Mutations in a minibinder against a phi13 family phage major tail protein

Target sequence: MATITAVGIKNIWYADPAKVTGDLTGTLLGTILKDPTTKKVPNVHQDTWSLDEAESSTTQYKNQLTDGVYRQSKEMGEVTMNFAIGQYDYKTKAAFMGGTGTETTWKRARGVTNIEKCMVALTEDDQYCVFPKASIVARNAETDDAVAISVVATALEPDNTDVSSEYWFDASEVTDAASIMSVSSK

Starting binder sequence: SLSREEQQELNELRLREAARDLLELIREFHARGRNVPFTAEEQEQIGEAADAVQAAEAAIRRNRRQ

The target is a phage major tail protein of the phi13 family, or possibly one domain of it. The 66-residue binder lays two helices and their connecting loop across a site built largely from strands. Helix 1 meets target D52, E78 and T154, the loop reaches S135 and E157, and helix 2 runs from V112 past V137, R139 and V152 to S50 and D47.

All structures and binding outcomes here are computed predictions, and none has been measured experimentally. Each variant is made by mutating the working design, the best binder so far, and is compared with it.

(1) H30Y and N35W alter a helix 1 histidine that hydrogen-bonds to target E78 and a loop asparagine that grazes target K133, E157 and D159. The variant is predicted to be much the weaker binder, and it cannot be placed reliably on the target. Either large aromatic ring may fit poorly in these polar surroundings.

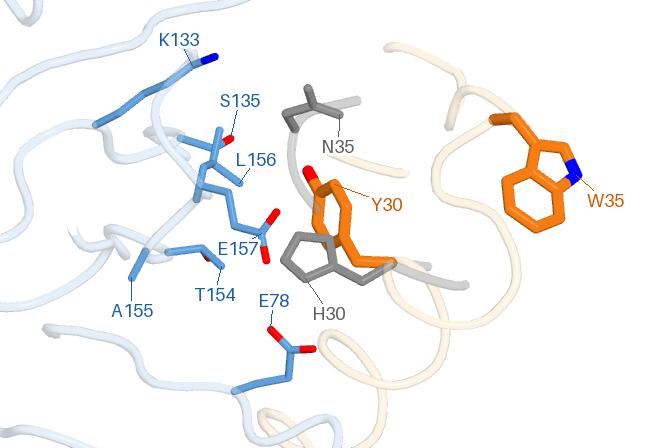
H30Y and N35W, overlaid on the earlier pose, near target E78, K133 and E157, with old side chains gray, new ones orange and target residues blue. Only one of the repeated predictions is pictured each time, with dashes for its possible hydrogen bonds; only those that persist from model to model count as bonds in the text.

(2) R16Q changes a helix 1 residue with no persistent target contact, while R34N replaces a loop arginine that forms a salt bridge with target E78 and rests against E157. Predicted binding is far looser, with no dependable pose. Losing a positive charge beside these glutamates is the likelier cause, although R16Q is not tested separately.

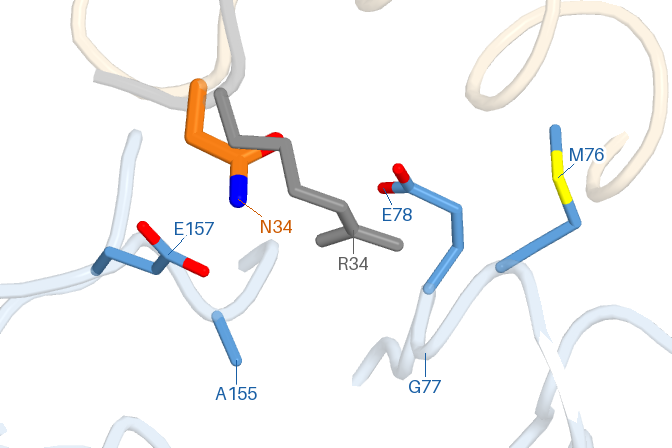
R34N beside target E78, A155 and E157.

(3) A19V enlarges a helix 1 alanine lying against target D52. The prediction is a gain in affinity, and the variant becomes the working design. Valine keeps that contact and reaches target I4, while binder P37 settles against target N114. The branched side chain probably fills nonpolar space that alanine leaves empty.

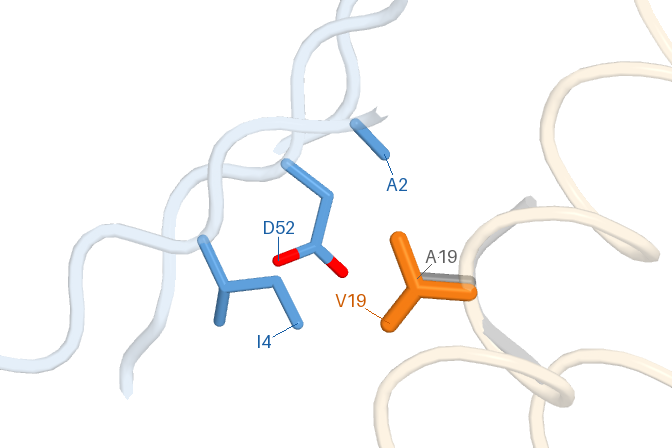
A19V beside target A2, I4 and D52.

(4) I46L and R65H change a helix 2 isoleucine that rests on target V137 and an arginine near the binder's end that only brushes target D144. Modelled binding is severely impaired, and no reliable pose emerges. Leucine is similarly hydrophobic but branches differently, so shape may matter against V137, though the lost arginine charge could also contribute.

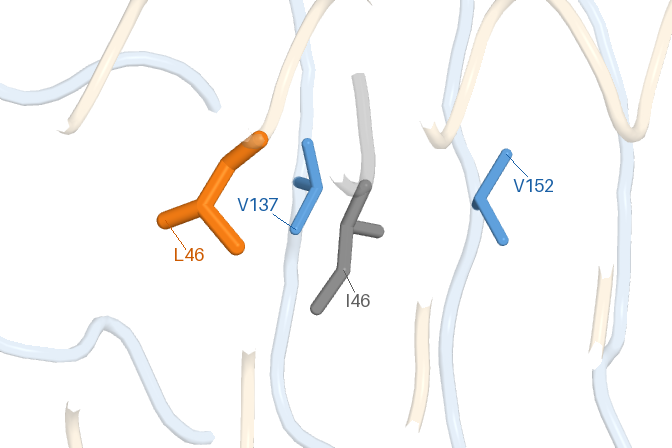
I46L beside target V137 and V152.

(5) E57N shortens and neutralizes a helix 2 glutamate that hydrogen-bonds to target S50. The binder is now expected to bind less readily, and the mutation is set aside. Asparagine only grazes S50, suggesting that its reach falls short in this setting. Contacts gained elsewhere, including one from binder R61 to target D47, apparently do not compensate.

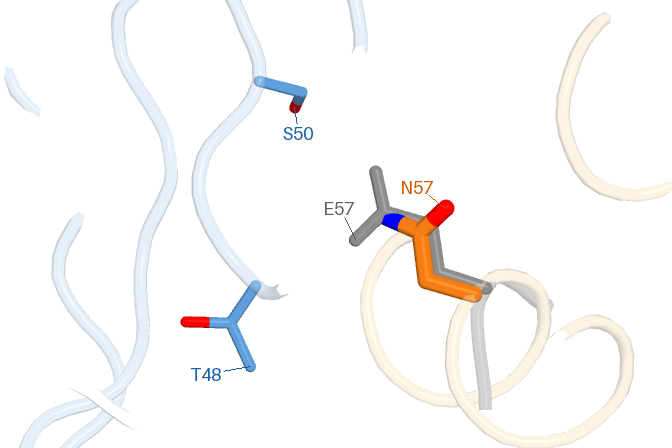
E57N beside target T48 and S50.

(6) F38M replaces the loop phenylalanine that lies against target S135 and T154. The result is predicted to be a much weaker binder, with no well-defined position on the target. Flexible methionine probably cannot reproduce the broad, rigid surface of the ring, which may also brace the loop.

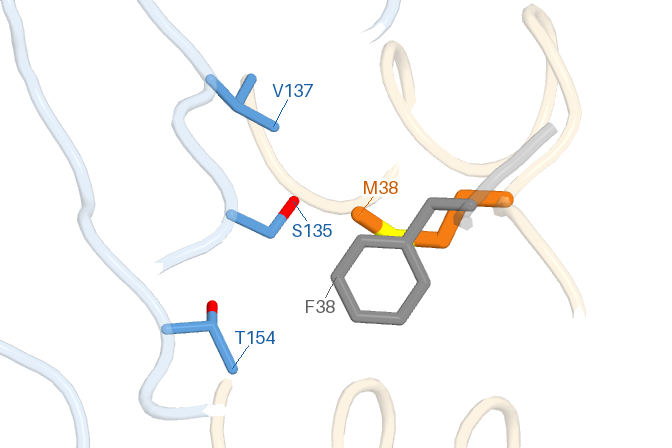
F38M, overlaid on the earlier pose, near target S135, V137 and T154.

(7) A50G removes a helix 2 methyl group that touches target V152. Modelled binding is tighter, and this becomes the working design. Glycine itself hardly meets the target, but binder L22 and I46 now both reach V152, while binder L15 loses target I4. Removing the methyl plausibly lets the helices settle closer, which may outweigh glycine's usual cost to helix stability.

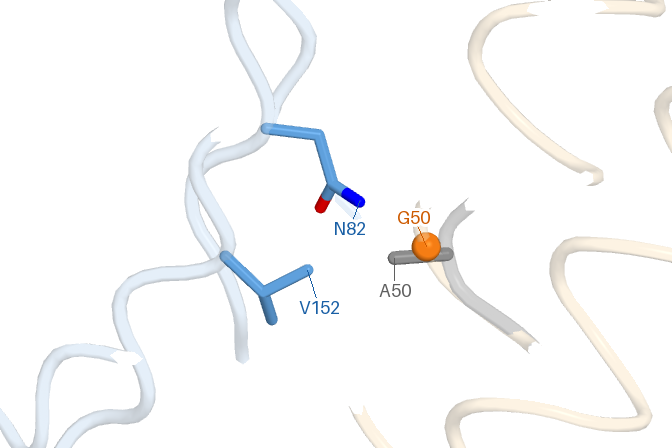
A50G beside target N82 and V152.

(8) I26K alters a helix 1 isoleucine lying against target E78 and T154, and Q43N shortens a helix 2 glutamine that hydrogen-bonds to target N114 and touches V137. A large loss of affinity is predicted, and the pose becomes uncertain. Lysine may bury a charge where a nonpolar group fits better, or asparagine may fall short of its partner.

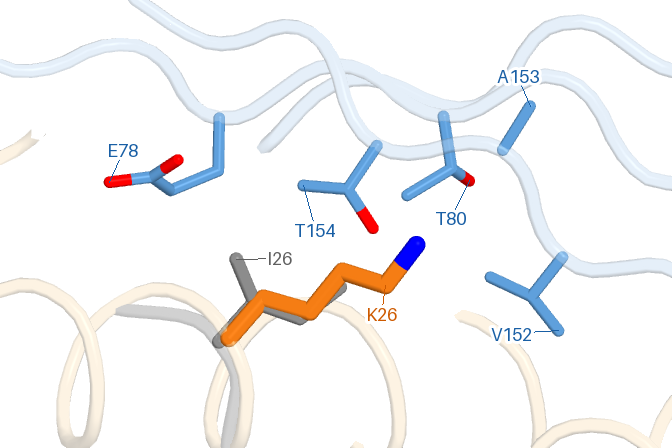
I26K, overlaid on the earlier pose, near target E78, T80 and T154.

(9) H30R changes only the histidine that lies against and hydrogen-bonds to target E78. The computed effect is a severe impairment. Arginine forms a salt bridge with E78 and a hydrogen bond to the backbone of target A155, but the binder's pose shifts. As perhaps with tyrosine earlier, a longer side chain seems hard to accommodate here, even with a complementary charge.

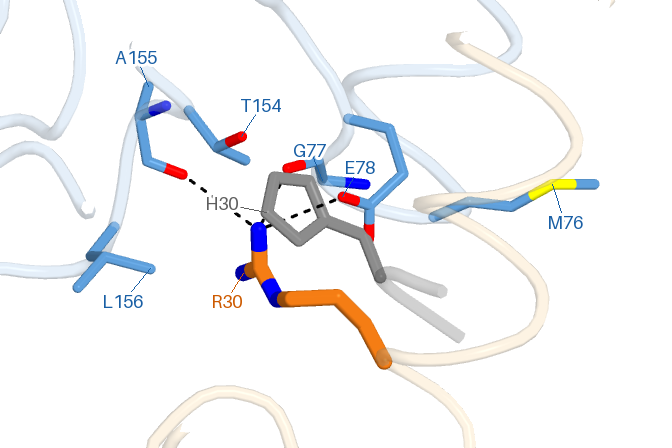
H30R beside target E78, T154 and A155.

(10) Q43N again shortens the glutamine that meets target N114 and V137, this time with E57D at a glutamate that now only skims target D47 and S50. The variant is expected to bind far less readily and has no trustworthy pose. Both variants containing Q43N fare badly, which suggests that glutamine's length matters, but each carries a second mutation.

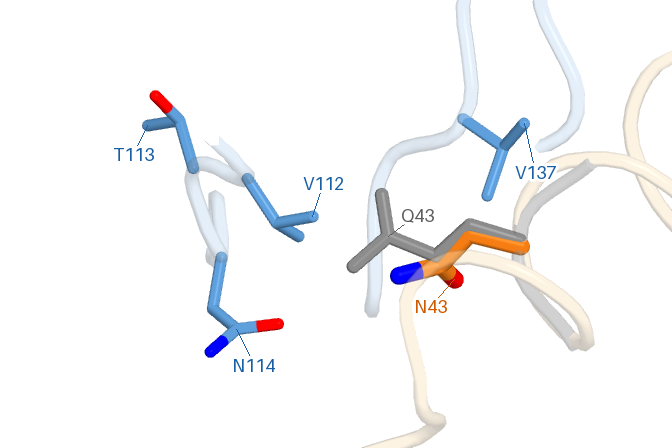
Q43N, overlaid on the earlier pose, near target T113, N114 and V137.

(11) D51E lengthens a helix 2 aspartate that forms a salt bridge with target R139, and E57N again replaces the glutamate lying loosely by target D47 and S50. This variant is predicted to be the stronger binder, and both mutations enter the working design. E51 keeps the salt bridge, and N57 hydrogen-bonds to target S50 and the T48 backbone. Binder Q43 gains a bond to the target T113 backbone, while F38 loses target T154. Since E57N was unfavorable earlier, A50G or D51E may position it better, or D51E may supply the gain itself.

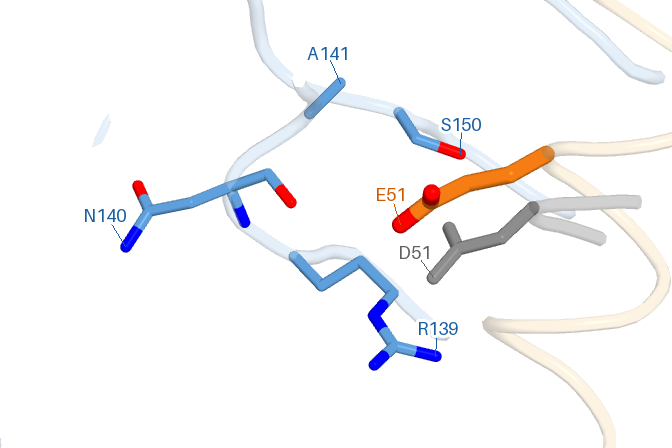
D51E beside target R139, N140 and S150.

(12) L22F enlarges a helix 1 leucine resting on target V152, and E48D shortens a helix 2 glutamate at the fringe of target R139. Predicted binding is much looser, so neither is kept. Yet F22 touches target T80 and N82 as well as V152, and D48 forms a salt bridge with R139. These added contacts do not explain the loss.

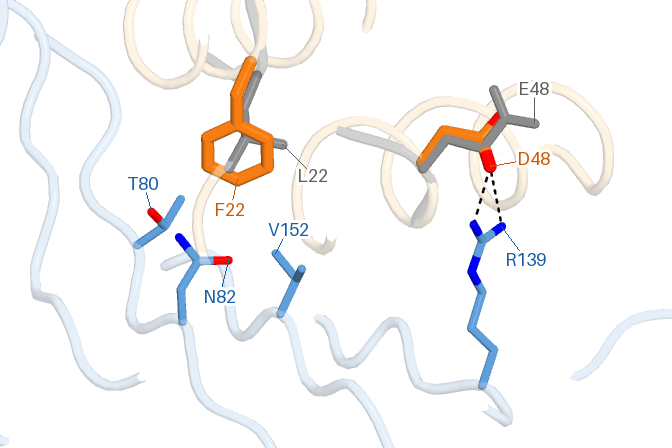
L22F and E48D beside target T80, N82, R139 and V152.

(13) V19I extends the valine that touches target I4 and D52, and A52R replaces a helix 2 alanine with no lasting target contact. Affinity is predicted to rise, and both are carried forward. I19 retains only D52, and binder R52 stays clear of the target. Further along helix 2, Q54 gains a hydrogen bond to target N82, and A58 and R61 engage target D47. The benefit may be indirect and cannot be assigned to either mutation.

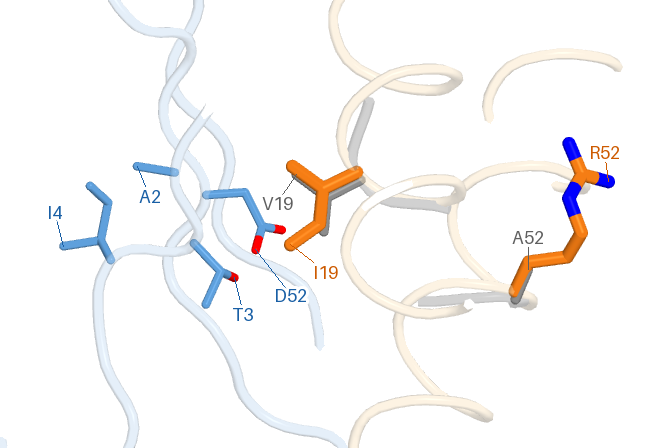
V19I and A52R, with target A2, I4 and D52.

(14) R27Y replaces a helix 1 arginine now in a salt bridge with target E75, and N35L replaces the loop asparagine that brushes target K133 and E157. Modelled binding is greatly impaired, with no convincing pose. The salt bridge is necessarily lost, and leucine, like tryptophan earlier, may disturb a loop suited to a small polar residue.

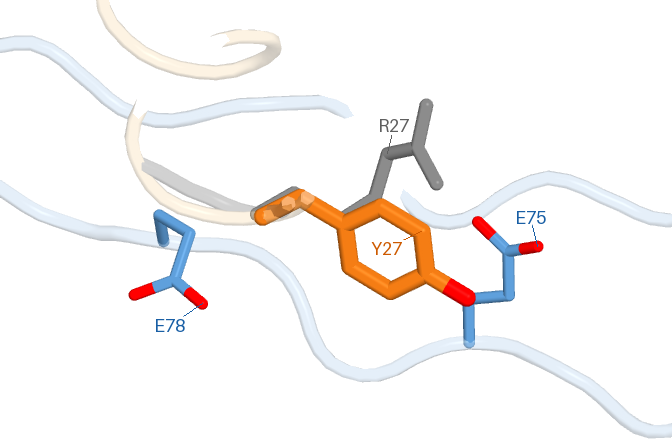
R27Y, overlaid on the earlier pose, near target E75 and E78.

(15) R27Y, at the arginine paired with target E75, is combined with R34V, at the arginine that engages target E78, E157 and the A155 backbone. The binder is expected to bind less readily, and the working design stands. Y27 lies against target M76 and E78, and V34 against L156 and E157, while binder A58 and R61 lose contacts around target D47. Nonpolar contact seems a poor substitute for salt bridges on this acidic patch. That a pose survives here hints that N35L contributed to the previous, larger loss.

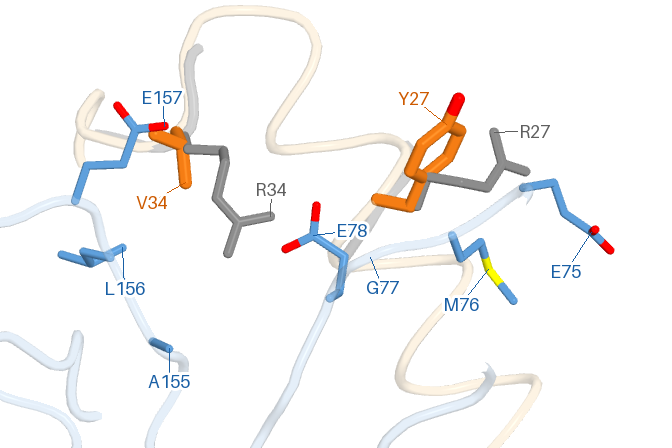
R27Y and R34V beside target E75, M76, E78 and E157.

The best design overall is variant 13, which differs from the start by A19I, A50G, D51E, A52R and E57N. It is predicted to bind far better than the starting binder, and its interface is modelled with confidence.

Final binder sequence: SLSREEQQELNELRLREAIRDLLELIREFHARGRNVPFTAEEQEQIGEAGERVQAANAAIRRNRRQ

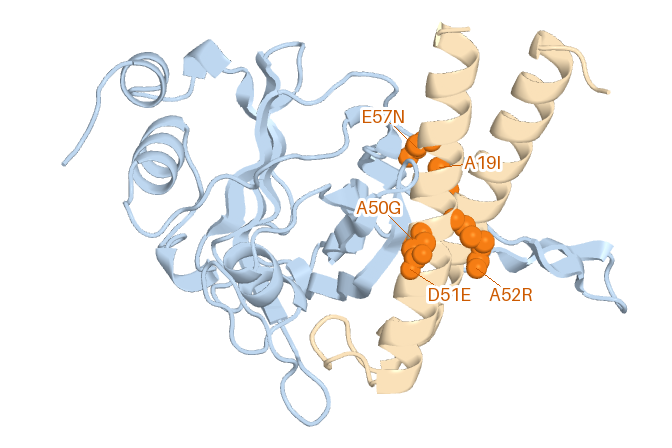
The final complex, with the target pale blue, the binder pale orange and side chains that differ from the start as orange spheres.

Against this target, the predictions favor a closely fitted nonpolar center. Binder L22, I26 and I46 cover target V137, V152 and T154, with an aromatic ring at position 38 and glycine at 50 apparently leaving room for close approach. A branched aliphatic residue suits position 19, beside target D52.

Around that center, they favor matched charges and hydrogen bonds: binder R27, R34 and a compact H30 facing target E75 and E78, an acid at position 51 facing target R139, and Q43 reaching the target T113 backbone. Binder Q54, N57 and R61 form the polar contacts around target N82, S50 and D47, although the value of N57 appears to depend on the surrounding sequence.

The clearest substitutions to avoid are arginine at binder position 30 and methionine at 38, each tested alone. Paired mutations give less certain warnings against removing the arginines at 27 and 34, shortening Q43, altering L22, I26 or I46, and placing a hydrophobic residue at 35. Throughout, the predictions favor overall fit above added contacts.